User: Which surface of UDP-N-acetylglucosamine 4,6-dehydratase does this antibody Fv cover?

The bacterial target: MNLLKITVEEQNIKFILATSTDKAVQVSGTYGATKLLMENLFEDFEQINGSNCAYRIVRYGNVLHSTGSVLVKWKYALENRKELILTDPEATRFFITWEQAIDVIFSCLNDAQSAEPFYPPNMKSISLGILLELAIRKYAKTIPDIRVIGLQKGENKHECITADLSSEYAERWNNEELLNLI

The starting Fv: VH: QVQLVQSGAEVKKPGASVKVSCRASGYTITRDVISWVRQAPGQGLEWMGWINELQDREDYSQKLQGRVTMTTDTSTNTVYMELRTLQSDDTAVYYCARESIIIDTGNPEANQNVWGQGTTVTVSS VL: DVVMTQSPLSLPVTLGQPASISCRSSQSLLANSGYTKLNWFQQGPGQSPRRLIYKASNRASGVPDRFSGSGSGTDFTLKISRVEAEDVGVYYCMQDVQSPYTFGGGTKVEIK

A model of the two together, with the target as the first chain:
């Protein structure tokens, strides 16, 4: 909020971009709600001050190897022979590489015409069950102990990048390609 | 429904090799561990080893190390156990068994353990 | 190697009465995951073995609730609350905490 107020007061700020998440589309938890609020504020400020400052939103799914991600947790558990926790093997998520995240940010900088959320074309998804199988193949030294606990409070089974574009029906990652990137 | 169907009984001479097949149906072998266990006549169970295509790993009992090899053929959904340099004390019933590595409290089918019917191997001169 | 010792070797039982089988390991079966890697199997006459109990106390799918497993560390017990005719056969404990996986010597359960 304070940064947005500065863009109205400061005439030298011509462009501001924020990153958002697919979790802002079907809000089920605090992170998604915070990002949805941010998106709404960017859209509002574009209406007020868009002639002086470009307000832009880039929205994407999970970035591979991001801190606190399920892959980082699974890698740690596999390397230390701890219990693996899987919520719902049928749940699907969008994943991108950090290169793809950088690429979509630059595409937003160059091509976006409004504060409408800008997102990567043709993002690929994978089920959590298959992603766990790939993590096991990559990192496991011994036969792992796995517990499936079901979908948790604040967790969507599938995510959307827009109201019409769901991880459930998106193109899936090729398993061998994704195995090489994790 | 998961099933494991093993190849038929074999009679071998000392020094020969035997290769027992274990064909899975109703499930893909790449998602689970297949163990081999043998039982000599009138004796208890003896673990021979396991193969896990998902991890691309095998582990063999040290007693049998060097004489046993386990392989998979994913095109036919089949696991093989080969035991070389057979002796009379290798006479046993050989079982394959599926071990699910997943505890799924909401999907009990993922927790199924299935044994093959057994393959009798007789080593005699 | 982890040595698994069962007692008794032979257990004559009366239909409808409880039965108890003991298994002792030469070392703790507690894995780094926090699970105790102790299994119980039953082998009926002329049949393949089947798993009854995994991780010390969990019944495998399709196993009647008259079977229960208990114990921790190195001492384990399988109980049958009311023996039925189909419960005859040989019972084995097995550890899968470390390779090579090892079975107990077996306990033959038979009707008096």
């Amino acid at each position: 909020m304070n940064l947005l107020k500065i863009t109205v007061e400061e005439q030298n700020i011509k462009f501001i971009l924020a990153t958002s998440t697919d979790k802002a589309v079907q809000v089920s938890g605090t992170y998604g709600a915070t990002k949805l609020l941010m998106e709404n504020l960017f859209e509002d400020f574009e209406q007020i001050n868009g002639s002086n400052c470009a307000y832009r939103i880039v929205r994407y799914g999970n970035v591979l190897h991001s801190t606190g991600s399920v892959l980082v947790k699974w890698k740690y558990a596999l390397e230390n022979r701890k219990e693996l926790i899987l919520t719902d093997p049928e749940a699907t998520r969008f994943f991108i590489t950090w290169e793809q995240a950088i690429d979509v940010i630059f595409s937003c900088l160059n091509d976006a015409q409004s504060a409408e959320p800008f997102y990567p074309p043709n993002m690929k998804s994978i089920s959590l069950g298959i992603l766990l199988e790939l993590a096991i193949r990559k990192y496991a030294k011994t036969i792992p102990d796995i517990r499936v606990i079901g979908l948790q409070k604040g967790e969507n089974k599938h995510e959307c990048i827009t109201a019409d574009l769901s991880s459930e029906y998106a193109e899936r990652w090729n398993n061998e390609e994704l195995l090489n990137l994790i | 429904q998961v099933q494991l169907v093993q190849s038929g009984a074999e009679v071998k001479k000392p020094g020969a090799s035997v290769k027992v097949s274990c064909r899975a149906s109703g499930y893909t072998i790449t998602r689970d561990v297949i163990s081999w266990v043998r039982q000599a006549p009138g004796q208890g169970l003896e673990w021979m080893g396991w193969i896990n295509e998902l991890q691309d790993r095998e582990d063999y009992s040290q007693k049998l190390q060097g004489r046993v090899t386990m392989t998979t053929d994913t095109s036919t959904n089949t696991v093989y156990m080969e035991l070389r340099t057979l002796q009379s004390d290798d006479t046993a019933v050989y079982y394959c068994a599926r071990e699910s590595i997943i505890i799924d409290t909401g999907n009990p089918e993922a927790n199924q353990n299935v044994w093959g019917q057994g393959t009798t191997v007789t080593v005699s001169s | 190697d982890v040595v698994m010792t069962q007692s008794p070797l032979s257990l004559p039982v009366t239909l409808g009465q409880p039965a108890s089988i003991s298994c002792r390991s030469s070392q703790s079966l507690l894995a780094n995951s926090g699970y105790t890697k102790l299994n119980w199997f039953q082998q009926g006459p002329g049949q393949s073995p089947r798993r009854l109990i995994y991780k010390a106390s969990n019944r495998a799918s399709g196993v009647p609730d008259r079977f229960s497993g208990s114990g921790s560390g190195t001492d384990f017990t399988l109980k049958i609350s009311r023996v039925e005719a189909e419960d005859v056969g040989v019972y084995y404990c097995m550890q899968d905490v470390q390779s090579p996986y090892t079975f107990g010597g077996g306990t033959k359960v038979e009707i008096k």

Expert: It covers a helix bearing Glu133 and Ile136, the following loop and strand through Val148, and a neighboring loop from Asn80 to Glu83. Numbering is sequential along each chain, and residues are the target's unless marked heavy-chain or light-chain. Every structure and effect here is a prediction, with no binding measurements behind it.

User: What does light-chain S33D do? This CDR-L1 serine hydrogen-bonds to Asp145 and, backbone to backbone, to Arg81, and touches Glu83.

Expert: Predicted binding is greatly reduced, so the starting design remains the baseline. No reliable pose emerges. An aspartate beside Glu83 and Asp145 is probably repelled by both.

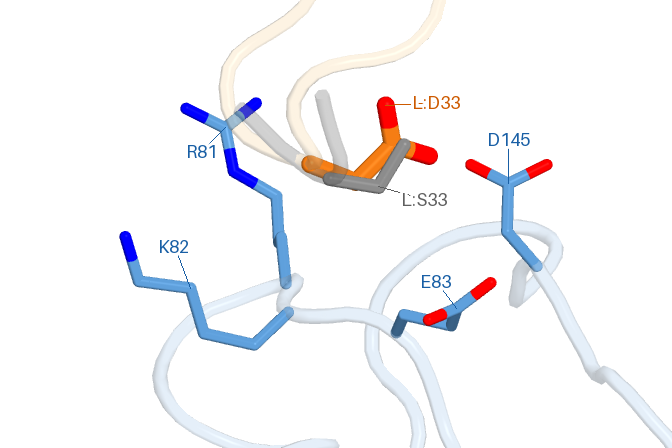
Light-chain S33D laid onto the earlier pose near Arg81, Glu83 and Asp145, with the old side chain gray, the new one orange and target residues blue. Each close-up shows one of several predicted models, with close polar atoms joined by dashes; the description keeps to bonds found in a majority of the models.

User: And light-chain N32Q, where asparagine hydrogen-bonds to the Asn80 backbone?

Expert: Predicted binding is essentially unchanged, and the baseline stands. The longer amide trades that bond for contact with Arg81, while heavy-chain Gln55 leaves Ala140. The bond seems replaceable.

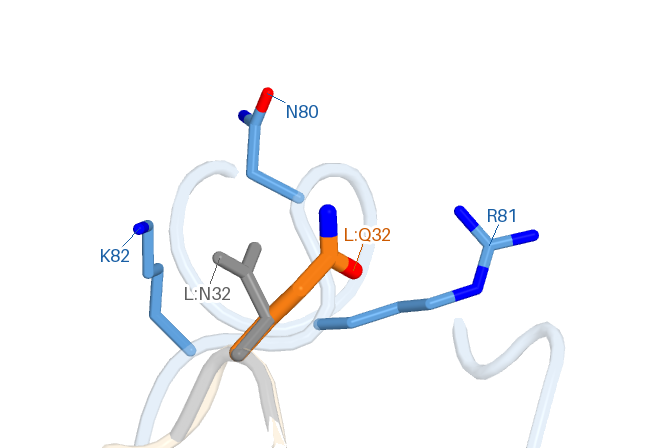
Light-chain N32Q beside Asn80, Arg81 and Lys82.

User: Heavy-chain Arg31, in CDR-H1, forms a salt bridge with Glu133. What about R31E?

Expert: The calculation strongly disfavors it, and it is dropped. The model cannot place this variant with confidence. Swapping attraction for repulsion may be more than this baseline's other contacts can absorb.

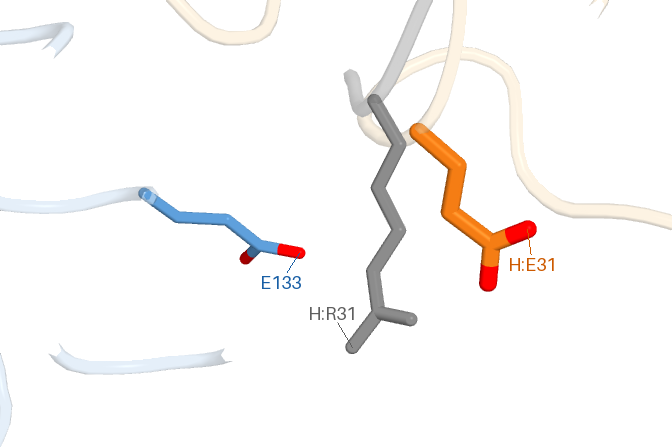
Heavy-chain R31E laid onto the earlier pose near Glu133.

User: What happens with heavy-chain G106R, at a CDR-H3 glycine without lasting target contact?

Expert: The modelled interaction gets stronger, making this the baseline. Arginine forms a salt bridge with Asp88 and lies against Val148 and Gly150. Heavy-chain Thr105 also gains contact with Arg147 and a backbone hydrogen bond to Val148. The long, positive side chain likely anchors the loop along the strand.

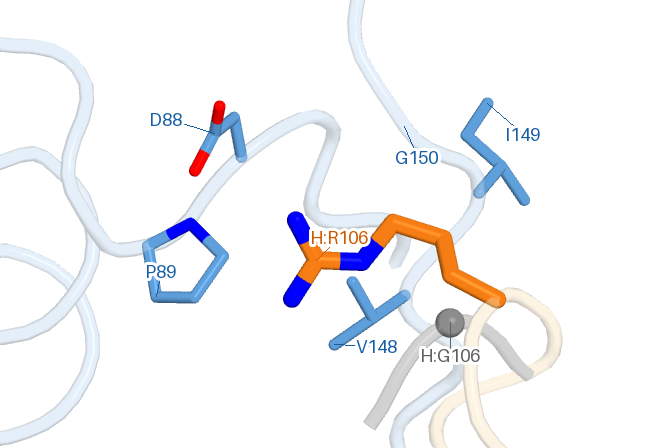
Heavy-chain G106R with Asp88, Val148 and Gly150.

User: Light-chain Tyr101, in CDR-L3, only grazes Ile143. How does Y101L fare?

Expert: It leaves predicted binding about level and is not kept. Leucine makes no persistent contact, suggesting that the ring contributes little.

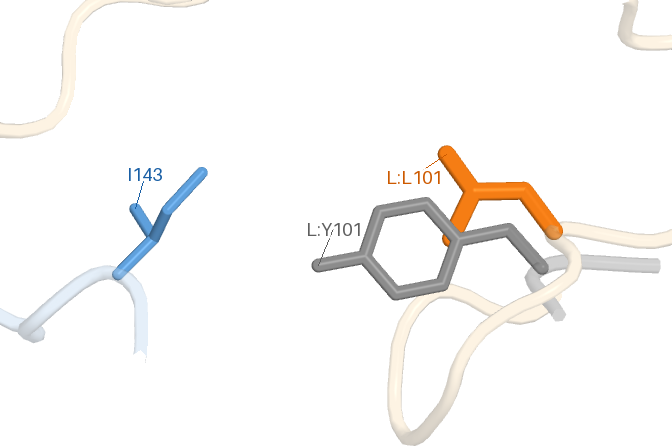
Light-chain Y101L near Ile143.

User: This step combines heavy-chain T105I and light-chain Y35N. The threonine touches Arg147 and hydrogen-bonds to the Val148 backbone; the tyrosine rests on Glu83 and Asp145, hydrogen-bonding to the former.

Expert: The pair is expected to give a weaker binder, so both are discarded. Isoleucine sits instead against Gly129, Leu132, Glu133 and Ile146, and heavy-chain Ile101 and Ile102 lose Ile146. Asparagine hydrogen-bonds to Glu83 and Asp145 but lacks the ring's packing. Either a displaced CDR-H3 or the missing ring could be responsible.

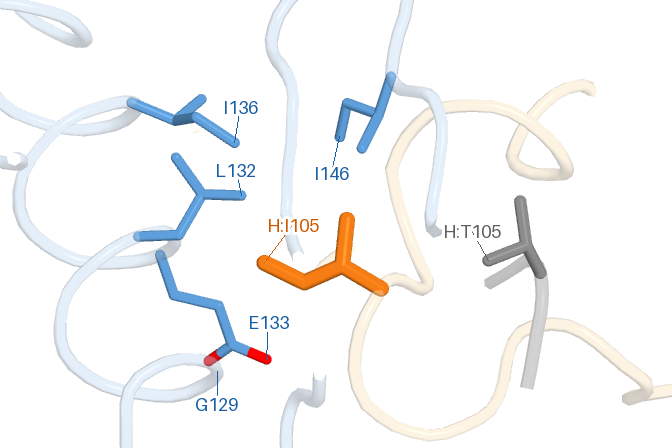
Heavy-chain T105I near Gly129, Leu132, Glu133 and Ile146, with the old binder laid onto the new pose.

User: What about heavy-chain R31E and T105D together, replacing the arginine that pairs with Glu133 and the threonine against Arg147 and Val148?

Expert: Predicted binding is improved, and both enter the baseline. Aspartate keeps the backbone bond to Val148 and adds a salt bridge with Arg147, while heavy-chain Glu31 has no stable contact. That bridge, alongside heavy-chain Arg106, may make the Glu133 pairing dispensable. Neither substitution is tested alone on this baseline, so the credit cannot be divided.

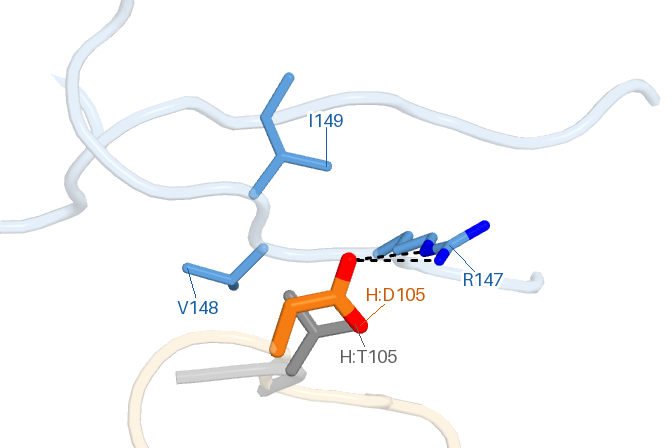
Heavy-chain T105D with Arg147, Val148 and Ile149.

User: Heavy-chain Ile29 has no regular contact with the target. Does I29P matter?

Expert: The calculation favors it, and it joins the baseline. Proline makes no contact either, but heavy-chain Leu54 reaches Arg137 and heavy-chain Asp105 reaches Ile149. Meanwhile, hydrogen bonds to the Lys141 and Ile146 backbones disappear, and heavy-chain Glu31 approaches the like-charged Glu133. Proline may stiffen CDR-H1, though these mixed changes do not establish a cause.

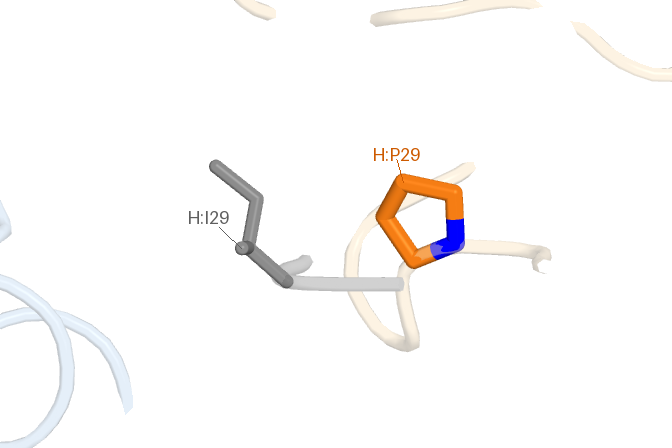
Heavy-chain I29P, with the old binder laid onto the new pose and no target residue close enough to draw.

User: And heavy-chain E53D, at a CDR-H2 glutamate that also stays off the target?

Expert: By the model, this variant is less likely to bind, so glutamate stays. Aspartate also finds no partner, and the contacts leave the decline unexplained.

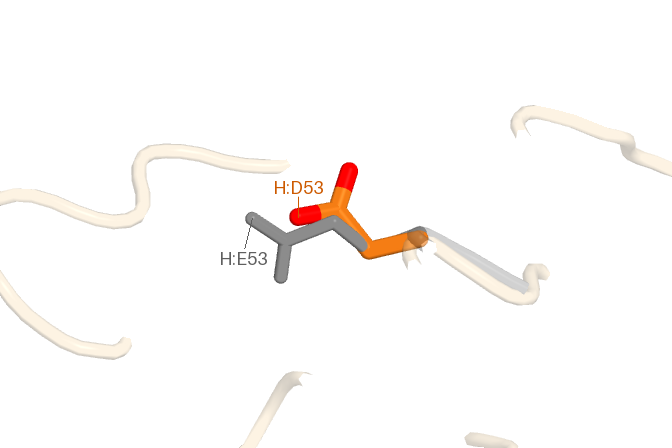
Heavy-chain E53D, with no target residue close enough to draw.

User: Heavy-chain Arg57 now hydrogen-bonds to the Ala140 backbone. What does R57K do?

Expert: The modelled interaction is about as strong as before, and the baseline keeps arginine. Lysine merely brushes Ala140 and Lys141, so that hydrogen bond appears to matter little.

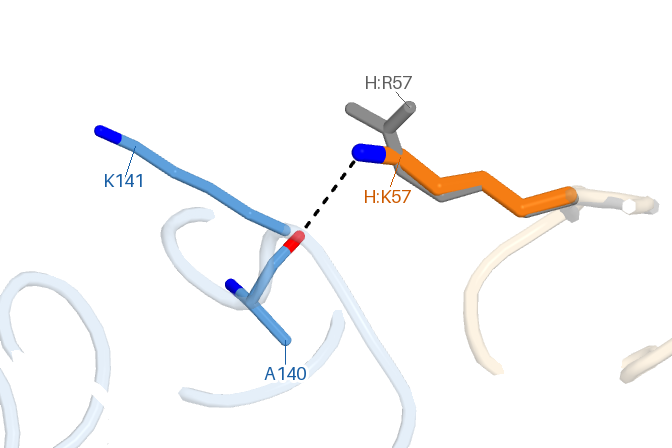
Heavy-chain R57K beside Ala140 and Lys141.

User: What if light-chain Y101H replaces the tyrosine skimming Ile143?

Expert: The calculation shows no real preference, so tyrosine remains. Histidine stays clear of the target, and heavy-chain Arg57 regains its bond to the Lys141 backbone. Both changes seem peripheral.

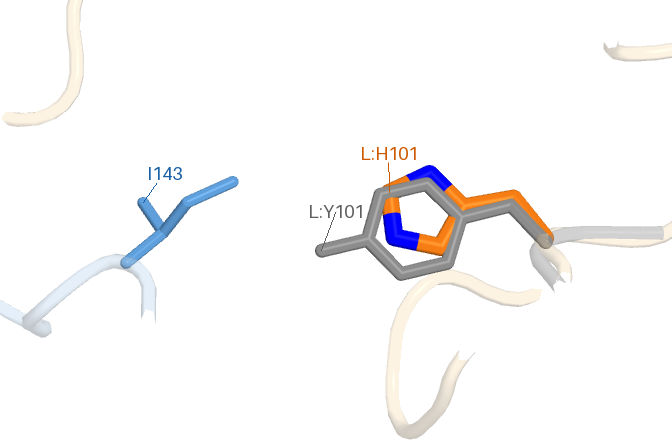
Light-chain Y101H near Ile143.

User: Heavy-chain Ile101 nestles against Ile143, Pro144 and Ile146. How about I101Y?

Expert: The modelled interaction gets weaker, and isoleucine is retained. Tyrosine keeps Ile143 and makes a backbone hydrogen bond with Ile146, but loses the packing against Pro144 and Ile146. A branched aliphatic side chain probably fits this hydrophobic patch better than a flat ring.

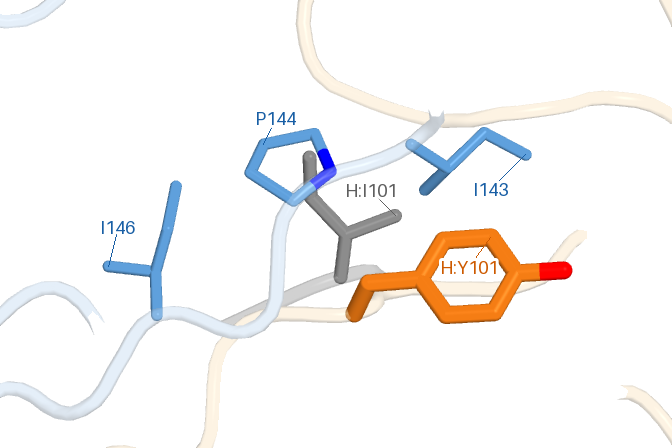
Heavy-chain I101Y with Ile143, Pro144 and Ile146.

User: Heavy-chain Ile103 pairs its backbone with those of Ile146 and Val148. What follows from I103W?

Expert: Predicted binding is reduced, leaving the baseline as it is. The pairing survives and contacts with Ile143 and Lys141 appear elsewhere, but heavy-chain Arg106 loses Pro89 and light-chain Lys55 loses its salt bridge with Asp145. The bulky indole may nudge neighboring loops out of position.

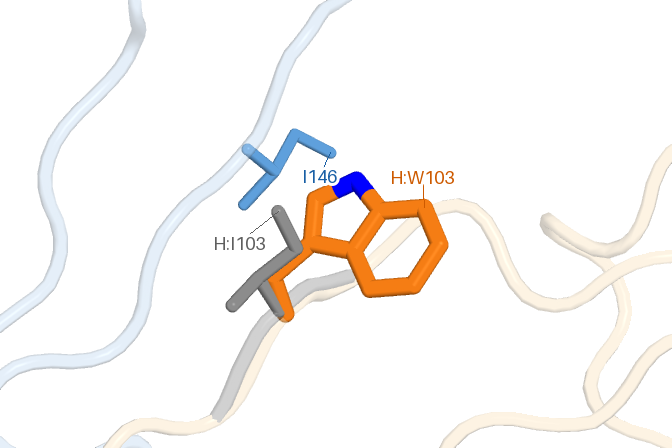
Heavy-chain I103W beside Ile146.

User: Consider heavy-chain Q55W with light-chain S33L. The glutamine touches Ile136 and hydrogen-bonds to the Thr142 backbone; the serine bonds to Arg81 and Asp145 and touches Lys82 and Glu83.

Expert: This is expected to be a much weaker binder, and neither is adopted. Tryptophan spreads across Ile136, Ala140, Thr142, Ile143 and Pro144 without the hydrogen bond, and heavy-chain Leu54 loses Ile136 and Arg137. Leucine retains only Lys82. New light-chain bonds to Arg81 and Glu83 apparently fail to compensate. Losing the serine's snug polar fit would agree with the S33D result, but tryptophan could also be responsible.

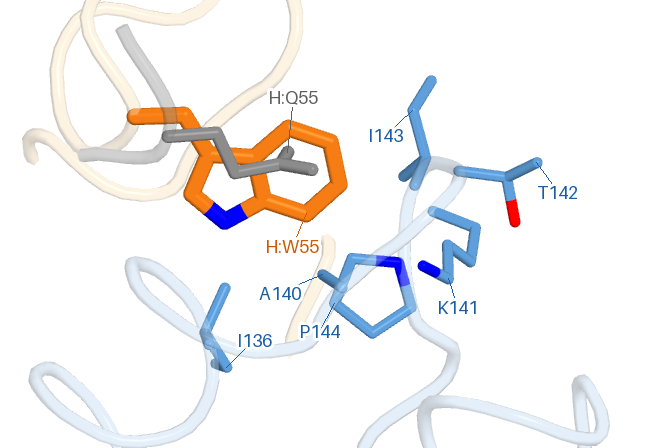
Heavy-chain Q55W with Ile136, Ala140, Thr142, Ile143 and Pro144.

User: And light-chain Y101F, removing the hydroxyl from the tyrosine at the edge of Ile143?

Expert: Predicted binding is effectively unchanged, so it is not carried forward. Phenylalanine holds no contact; heavy-chain Arg57 bonds to the Lys141 backbone, and light-chain Asn32 leaves Arg81. As with leucine and histidine, the position seems to contribute little.

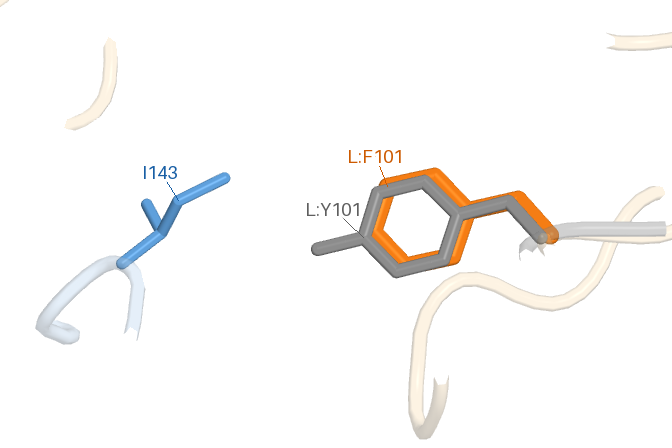
Light-chain Y101F near Ile143.

User: Which design comes out best overall?

Expert: The one with heavy-chain I29P, R31E, T105D and G106R. It has a confidently modelled interface and is expected to bind far more strongly than the start.

Its sequence: VH: QVQLVQSGAEVKKPGASVKVSCRASGYTPTEDVISWVRQAPGQGLEWMGWINELQDREDYSQKLQGRVTMTTDTSTNTVYMELRTLQSDDTAVYYCARESIIIDDRNPEANQNVWGQGTTVTVSS VL: DVVMTQSPLSLPVTLGQPASISCRSSQSLLANSGYTKLNWFQQGPGQSPRRLIYKASNRASGVPDRFSGSGSGTDFTLKISRVEAEDVGVYYCMQDVQSPYTFGGGTKVEIK

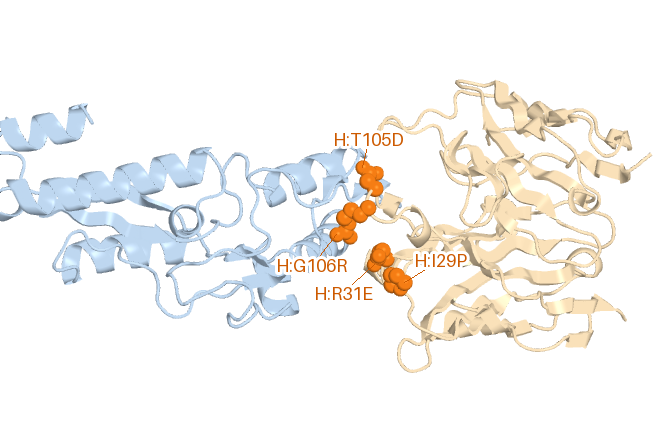
The whole final complex, with the target pale blue, the binder pale orange and side chains that differ from the start as orange spheres.

User: What does this target want from a binder?

Expert: The predictions favor a CDR-H3 that pairs its backbone with Ile146 and Val148, with complementary charges alongside: heavy-chain Arg106 for Asp88 and, less certainly, heavy-chain Asp105 for Arg147. They prefer isoleucine at heavy-chain 101, against Ile143, Pro144 and Ile146, and at heavy-chain 103. Around the acidic Glu83 and Asp145, the favored design keeps the hydrogen-bonding light-chain Ser33 and Tyr35 and the positive light-chain Lys37 and Lys55. Away from the contacts, heavy-chain Pro29 and Glu53 are preferred, while light-chain 32 and 101 and heavy-chain 57 tolerate the replacements tried.

The predictions argue against an acid at light-chain 33, large aromatics at heavy-chain 101 or 103, and reversing the charge facing Glu133 without added anchoring elsewhere.